# Tuning a minibinder against a HicB family antitoxin

The target was the type II toxin-antitoxin system HicB family antitoxin from Tautonia sociabilis.

Target sequence: MSGAAELYWNERRVAFVEDVSCEDFPWAAGRLTAFSATSELREALEWLARMAEADELEDPPFDVTLLEGWRLQSADGREREVSPPLIDFEANTAKWR

Starting binder sequence: MISLLYSSPDRYILLAKLPNGSYKIVNVKIKDGKLIFQFDDDTTEEEKREIIEMAKRFLKEIR

Predicted complex (target, then binder):
């Protein structure tokens, strides 16, 4: 059931994704390798991870369009739009839907 | 237009793109089967109404 994919923001590859699973429908999850993002895009992803655990939202200190345009490309070349990945930077894992 | 940023059994974080091109991030909590919307301080009442309508349609589709 594991699979490989690539995570994109618009036309930029952000990471390879391994061991893709869907055990918590509708969420998919996987392990990220070769993560590469501008500091601004990383700041947006870090903000999202903090907001997932926060009771009240902070104002984003970045252009919120960084939270749009996320796509997953599976190994067979098919692409689909996904939510911005919720990343655990210590474990190098992500989930999205 | 509504995009999903995050969800859990009792909460959503949404990105709303208004017809005028502006964006709003909205926290939606689920309590006792009801949606509780939290907006930032500079969201107008007209914007709130529009976002609530869009969000309710979006959330029915994905729930």
């Amino acid at each position: 059931m594991s699979g490989a994919a690539e995570l994109y923001w618009n036309e930029r590859r952000v990471a390879f994704v391994e061991d893709v699973s869907c055990e918590d429908f509708p969420w998919a999850a996987g392990r990220l390798t070769a993560f590469s993002a501008t500091s601004e895009l990383r700041e947006a992803l870090e903000w999202l991870a903090r907001m997932a655990e926060a009771d009240e939202l902070e104002d984003p200190p970045f252009d919120v369009t960084l939270l749009e345009g996320w796509r997953l490309q599976s190994a067979d070349g098919r692409e689909r739009e996904v939510s911005p990945p919720l990343i655990d930077f210590e474990a190098n894992t992500a989930k999205w839907r | 237009m509504i995009s999903l940023l995050y969800s859990s059994p009792d909460r959503y974080i949404l990105l709303a793109k208004l017809p005028n091109g502006s964006y709003k991030i909205v926290n939606v909590k689920i309590k006792d089967g009801k949606l509780i919307f939290q907006f930032d301080d500079d969201t107008t009442e007209e914007e709130k109404r529009e976002i609530i309508e869009m969000a309710k349609r979006f959330l029915k589709e994905i729930r």

Structures and outcomes were computed, not measured, with each effect read from a comparison of predicted interface scores.

## The first strand and its neighbours

The first mutant put alanine in place of Leu5, methionine in place of Tyr6 and glutamate in place of Ser7, all in the binder's first strand. By the score it was far inferior to the starting design, which remained the reference, the best design so far and the base for the next change.

Leu5 had rested against target Leu67 and Pro84, which alanine hardly reached. Met6 kept the tyrosine's contacts with target Ala52 and Leu86, and Glu7 turned a hydrogen bond with target Arg97 into a salt bridge. Lost hydrophobic packing at position 5 was a plausible cause, though the three changes could not be separated.

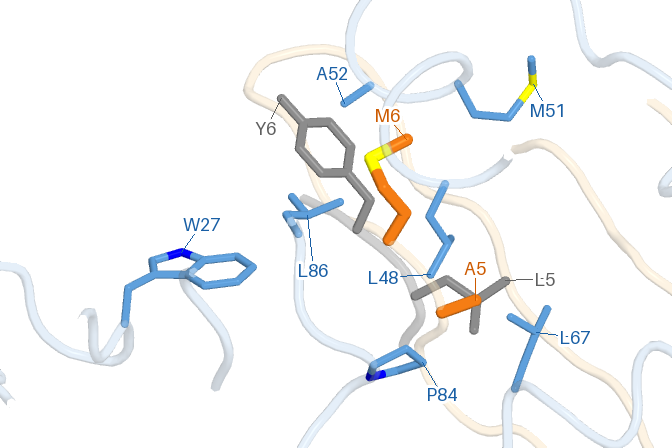
Methionine in place of Tyr6 and alanine in place of Leu5, with old side chains gray, new ones orange and target residues, including Ala52, Leu67, Pro84 and Leu86, blue. Each close-up shows one of several predicted models, with close polar atoms joined by dashes; the text goes by what most predictions agree on, which may be fewer bonds.

Phenylalanine in place of Leu5, tyrosine in place of Ser7 and glutamate in place of Tyr23 were together predicted to weaken binding greatly. The binder could not be placed reliably, so only the old contacts offered clues. Tyr23, in the third strand, had hydrogen-bonded to target Glu68, which might repel a glutamate, and the new rings may have crowded the first strand.

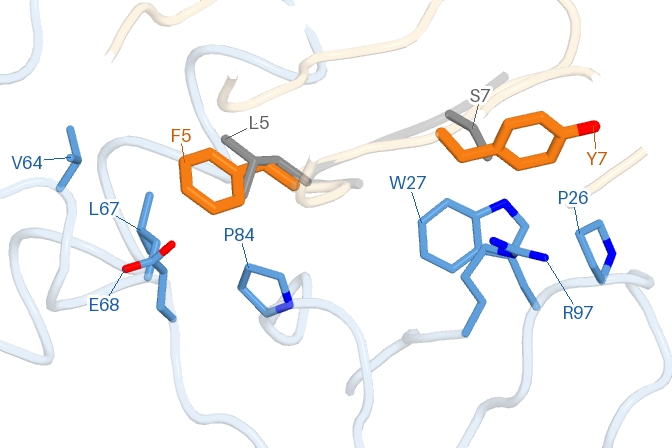
Phenylalanine in place of Leu5 and tyrosine in place of Ser7, with target Trp27, Leu67, Pro84 and Arg97.

Phenylalanine in place of Tyr6 left the score essentially unchanged, and the reference kept its tyrosine. Either ring lay against target Ala52 and Leu86, suggesting that the hydroxyl contributed little.

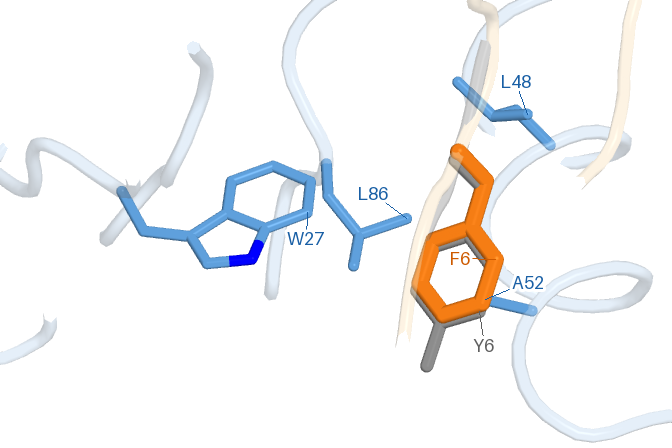
Phenylalanine in place of Tyr6, with target Trp27, Leu48, Ala52 and Leu86.

## The second and third strands

With leucine in place of Lys29, in the third strand, the mutant scored level with the reference and was not adopted. The lysine had formed a salt bridge with Asp55 in a target loop and a hydrogen bond to its backbone, whereas leucine found no lasting partner. These polar links apparently added little, as often happens where water competes for them.

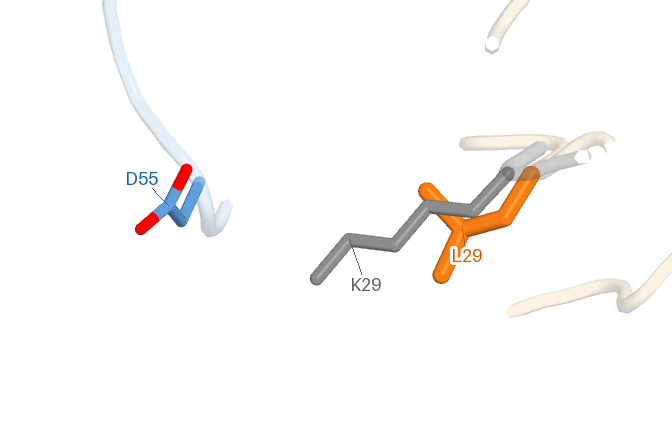
Leucine in place of Lys29, with target Asp55.

Glutamine in place of Leu15, in the second strand, was far inferior by the score. Leucine had packed against target Val64 and Glu68. Glutamine still touched the valine and even gained a hydrogen bond to the glutamate. The likely lesson was that this site favored a nonpolar side chain, since one hydrogen bond may not repay the cost of stripping water from an amide.

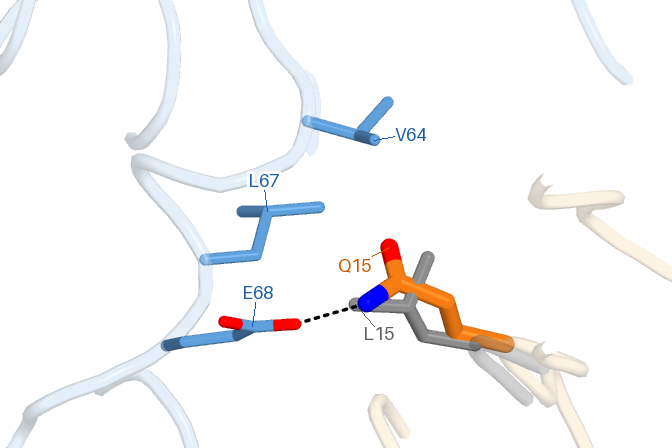
Glutamine in place of Leu15, with target Val64, Leu67 and Glu68.

The next mutant combined arginine in place of Leu5, methionine in place of Arg11 and lysine in place of Leu15. Predicted binding weakened sharply, and no dependable arrangement of the complex emerged. Charges had replaced two packing leucines, and methionine could not supply the hydrogen bonds that Arg11 had made to the backbone of target Met51, Ala52 and Ala54. Any of these losses might have been responsible.

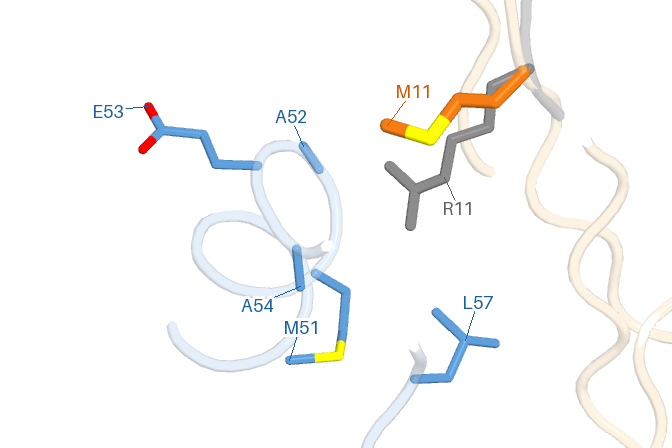
Methionine in place of Arg11, laid onto the earlier design's pose, with target Met51, Ala52 and Ala54.

Lysine in place of Arg11, arginine in place of Tyr23 and arginine in place of Asp41 gave a mutant that was superior by the score. It became the reference, carrying all three changes forward.

Lys11 preserved the hydrogen bonds to the backbone of target Met51, Ala52 and Ala54, at the end of a helix, where free carbonyls typically welcome a positive group. Arg23 lay along target Val64, Thr65 and Glu68 as tyrosine had, but now formed a salt bridge with the glutamate. In a binder loop, Asp41 had lacked a stable partner, whereas Arg41 engaged target Asp59 through a salt bridge and a backbone hydrogen bond. Better charge matching with this acidic surface probably helped, although no single change could be credited.

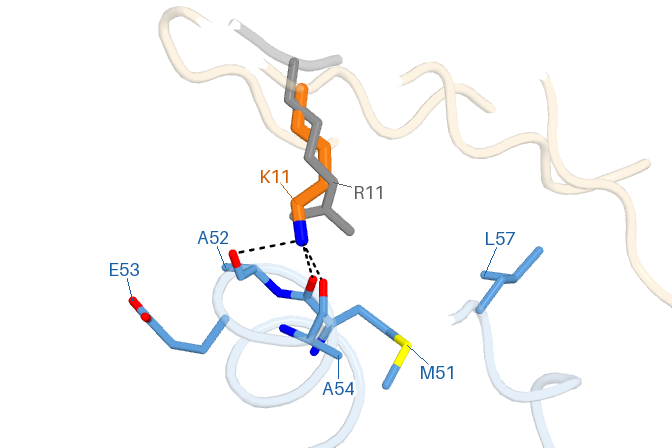
Lysine in place of Arg11, with target Met51, Ala52, Glu53 and Ala54.

## The binder's loop and strands

Arginine in place of Gln38, in the fourth strand, was predicted to weaken binding. Glutamine had hydrogen-bonded to target Glu56, while arginine only grazed target Leu57, and binder Lys29 lost its hydrogen bond to the backbone of target Asp55. A positive charge near acidic residues was apparently not enough without the geometry to pair with them.

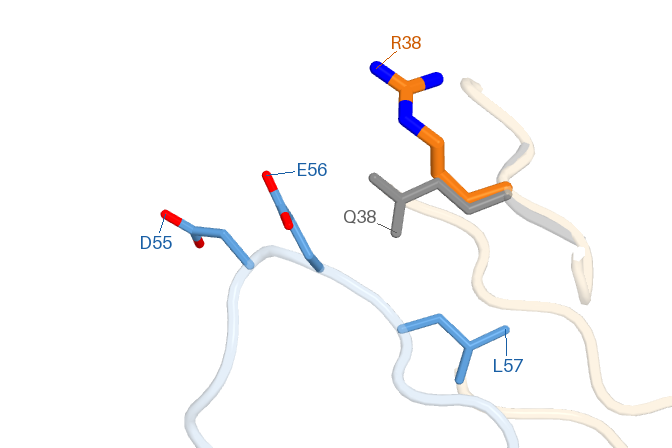
Arginine in place of Gln38, with target Asp55, Glu56 and Leu57.

Tried on the new reference, phenylalanine in place of Tyr6 made no appreciable difference to the score and was not retained. The ring kept its contacts with target Ala52 and Leu86 and added target Trp27, to no evident benefit.

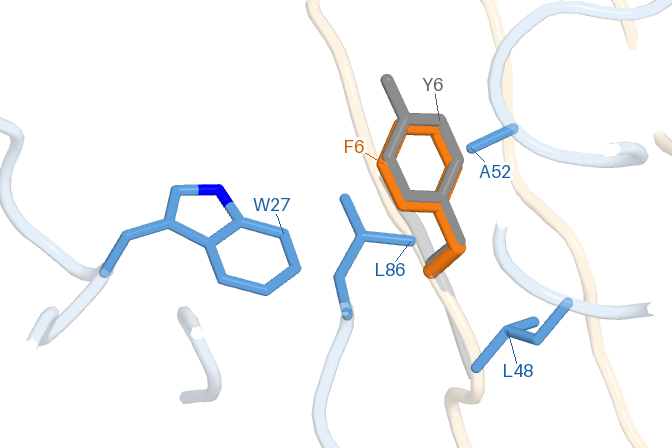
Phenylalanine in place of Tyr6, among target Trp27, Leu48, Ala52 and Leu86.

A mutant with phenylalanine in place of Lys11, tyrosine in place of Arg23 and tyrosine in place of Arg41 scored as far inferior. Its position on the target was uncertain. The changes removed the lysine's hydrogen-bonding group and the charges that had paired with target Glu68 and Asp59. Because the starting design had accommodated Tyr23 and needed no contact from position 41, suspicion fell mainly on Phe11, but this remained an inference.

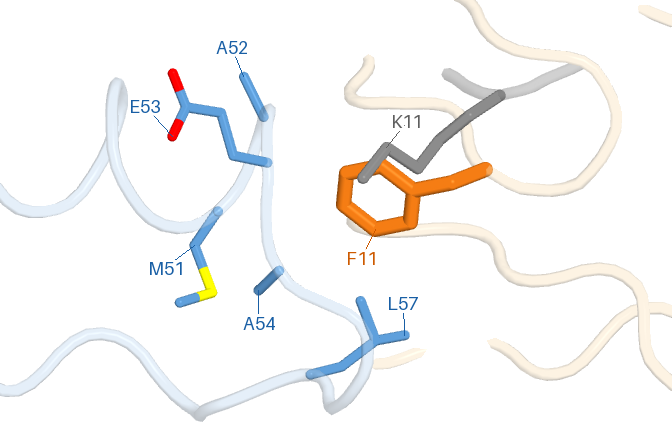
Phenylalanine in place of Lys11, with target Met51, Ala52 and Ala54.

Valine in place of Asp40, in the binder's loop, was predicted to strengthen binding, and this mutant became the reference. The aspartate had only brushed target Leu57 and Asp59, and in several earlier models its charge had sat close to that of Asp59. Valine packed against that same target residue, so it plausibly both relieved repulsion and added contact.

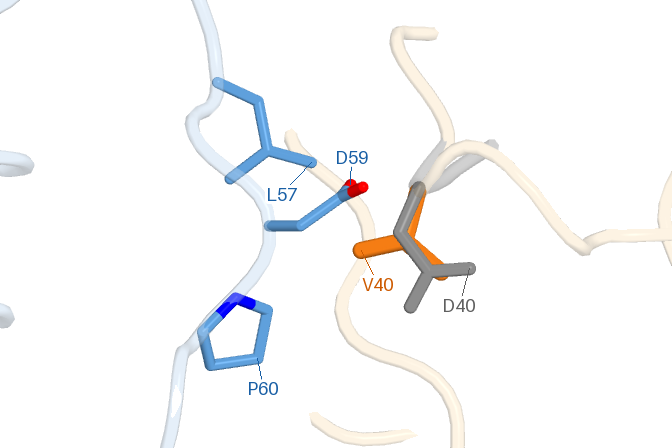
Valine in place of Asp40, with target Leu57, Asp59 and Pro60.

Next came leucine in place of Tyr6, asparagine in place of Arg23 and tyrosine in place of Lys29, a combination far inferior by the score. Leu6 lost touch with target Trp27 while reaching target Leu48. The short Asn23 gave up the salt bridge to target Glu68 and nearly all the arginine's packing. Tyr29 hydrogen-bonded to the backbone of target Ala54 and Asp55 but made no salt bridge. Since leucine had earlier been tolerated at position 29, the other two changes seemed likelier causes.

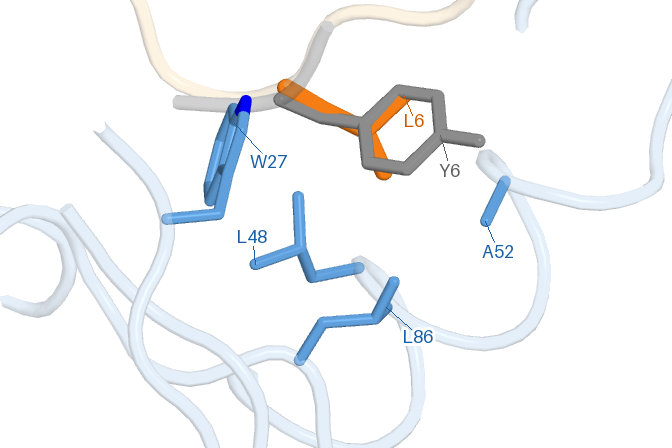
Leucine in place of Tyr6, with target Trp27, Leu48, Ala52 and Leu86.

## The face of the sheet and the binder's helix

Valine in place of Ile25, in the third strand, was neutral by the score, and isoleucine stayed. The smaller side chain still met target Trp47 and Leu57 but no longer reached Pro60 or Val64, suggesting that this hydrophobic site had some tolerance for size.

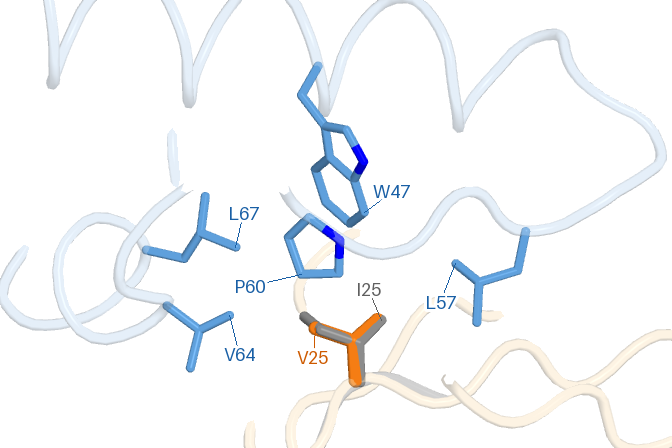
Valine in place of Ile25, with target Trp47, Leu57, Pro60 and Val64.

Phenylalanine in place of Tyr6, tested on this reference too, left predicted binding about where it was and was not carried forward. Both rings contacted target Trp27, Ala52 and Leu86, again implying that the hydroxyl was dispensable.

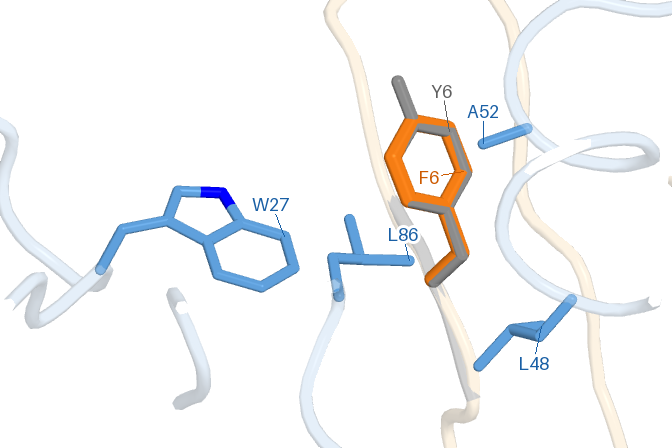
Phenylalanine in place of Tyr6, beside target Trp27, Ala52 and Leu86.

Methionine in place of Tyr6, lysine in place of Arg23 and methionine in place of Val40 were jointly predicted to weaken binding. Of the tyrosine's partners, Met6 retained only target Ala52. Lys23 kept the salt bridge to target Glu68 but lost target Val64 and Thr65, and Met40 leaned on target Pro60 instead of Asp59. Binder Ser7 also lost its hydrogen bond to target Arg97. Thinner packing may have explained the decline, with each change's share unknown.

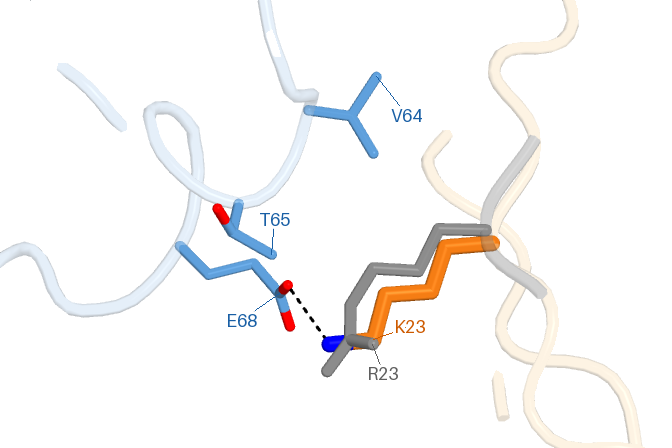
Lysine in place of Arg23, with target Val64, Thr65 and Glu68.

The score hardly moved with histidine in place of Lys60, in the binder's helix, so the reference stood. Neither side chain made sustained contact with the target.

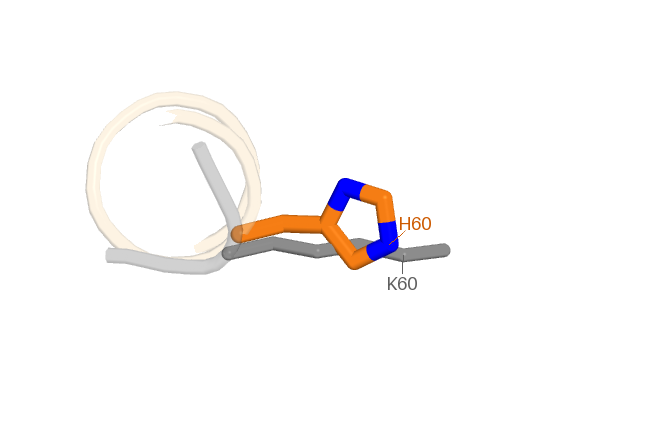
Histidine in place of Lys60, with no target residue near enough to be drawn.

## The first strand revisited

Glutamate in place of Leu5 was inferior by the score. It kept contact with target Pro84 but lost target Leu67, and binder Ile25 no longer touched target Val64. A carboxylate presumably suited this nonpolar patch poorly. This single change supported what the combined mutants had only suggested about the value of Leu5.

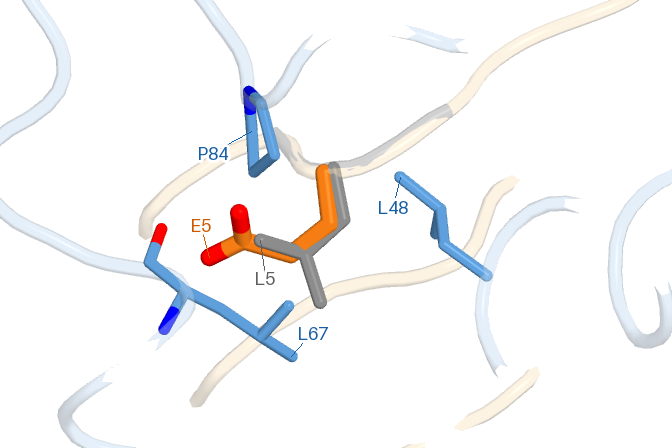
Glutamate in place of Leu5, with target Leu48, Leu67 and Pro84.

Lysine in place of Ser7 was predicted to weaken binding. Serine's hydrogen bond to target Arg97 disappeared, and lysine made only glancing contact with that arginine and target Trp27. The missing bond, perhaps with repulsion between the positive charges, was the probable cause.

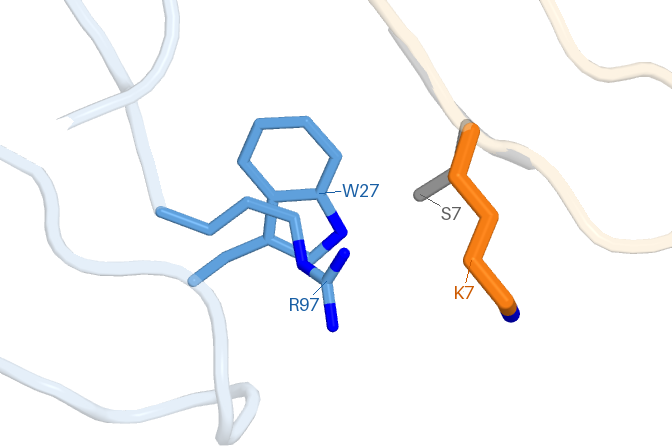
Lysine in place of Ser7, with target Trp27 and Arg97.

## The interface as a whole

The best design carried lysine in place of Arg11, arginine in place of Tyr23, valine in place of Asp40 and arginine in place of Asp41. It was far superior to the start by the score, and its interface was predicted with confidence.

Final binder sequence: MISLLYSSPDKYILLAKLPNGSRKIVNVKIKDGKLIFQFVRDTTEEEKREIIEMAKRFLKEIR

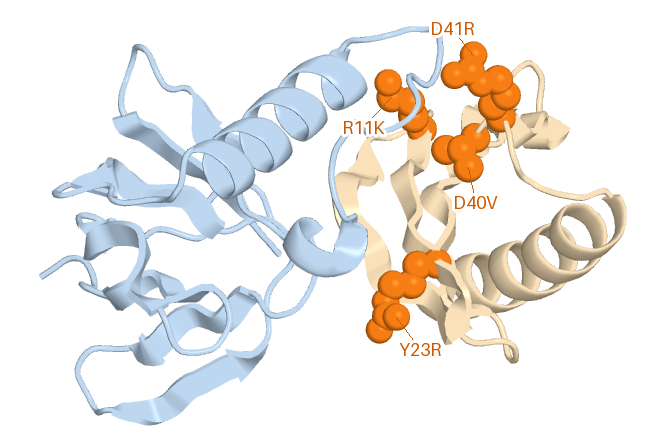
The whole final complex, with the target pale blue, the binder pale orange and side chains that differ from the start as orange spheres.

The predictions favored a binder with a hydrophobic sheet face. Single changes gave the clearest support to Leu5, against target Leu67 and Pro84, and to Leu15, against target Val64. Position 6 did equally well with tyrosine or phenylalanine, and position 25 with isoleucine or valine.

Around this face, the predictions favored well-placed polar groups: serine at position 7 for target Arg97, and lysine or arginine at position 11 for the backbone at the target's helix end. Arginines at positions 23 and 41, introduced together with Lys11, paired with target Glu68 and Asp59, and an uncharged valine suited position 40. Lys29 and Lys60 of the binder appeared replaceable.

The choices to avoid, by these predictions, were polar or charged replacements for Leu5 and Leu15, lysine facing target Arg97, aspartate beside target Asp59, and arginine in place of Gln38. Nonpolar residues at position 11 and shorter side chains at position 23 also looked unfavorable, although they were tested only alongside other changes.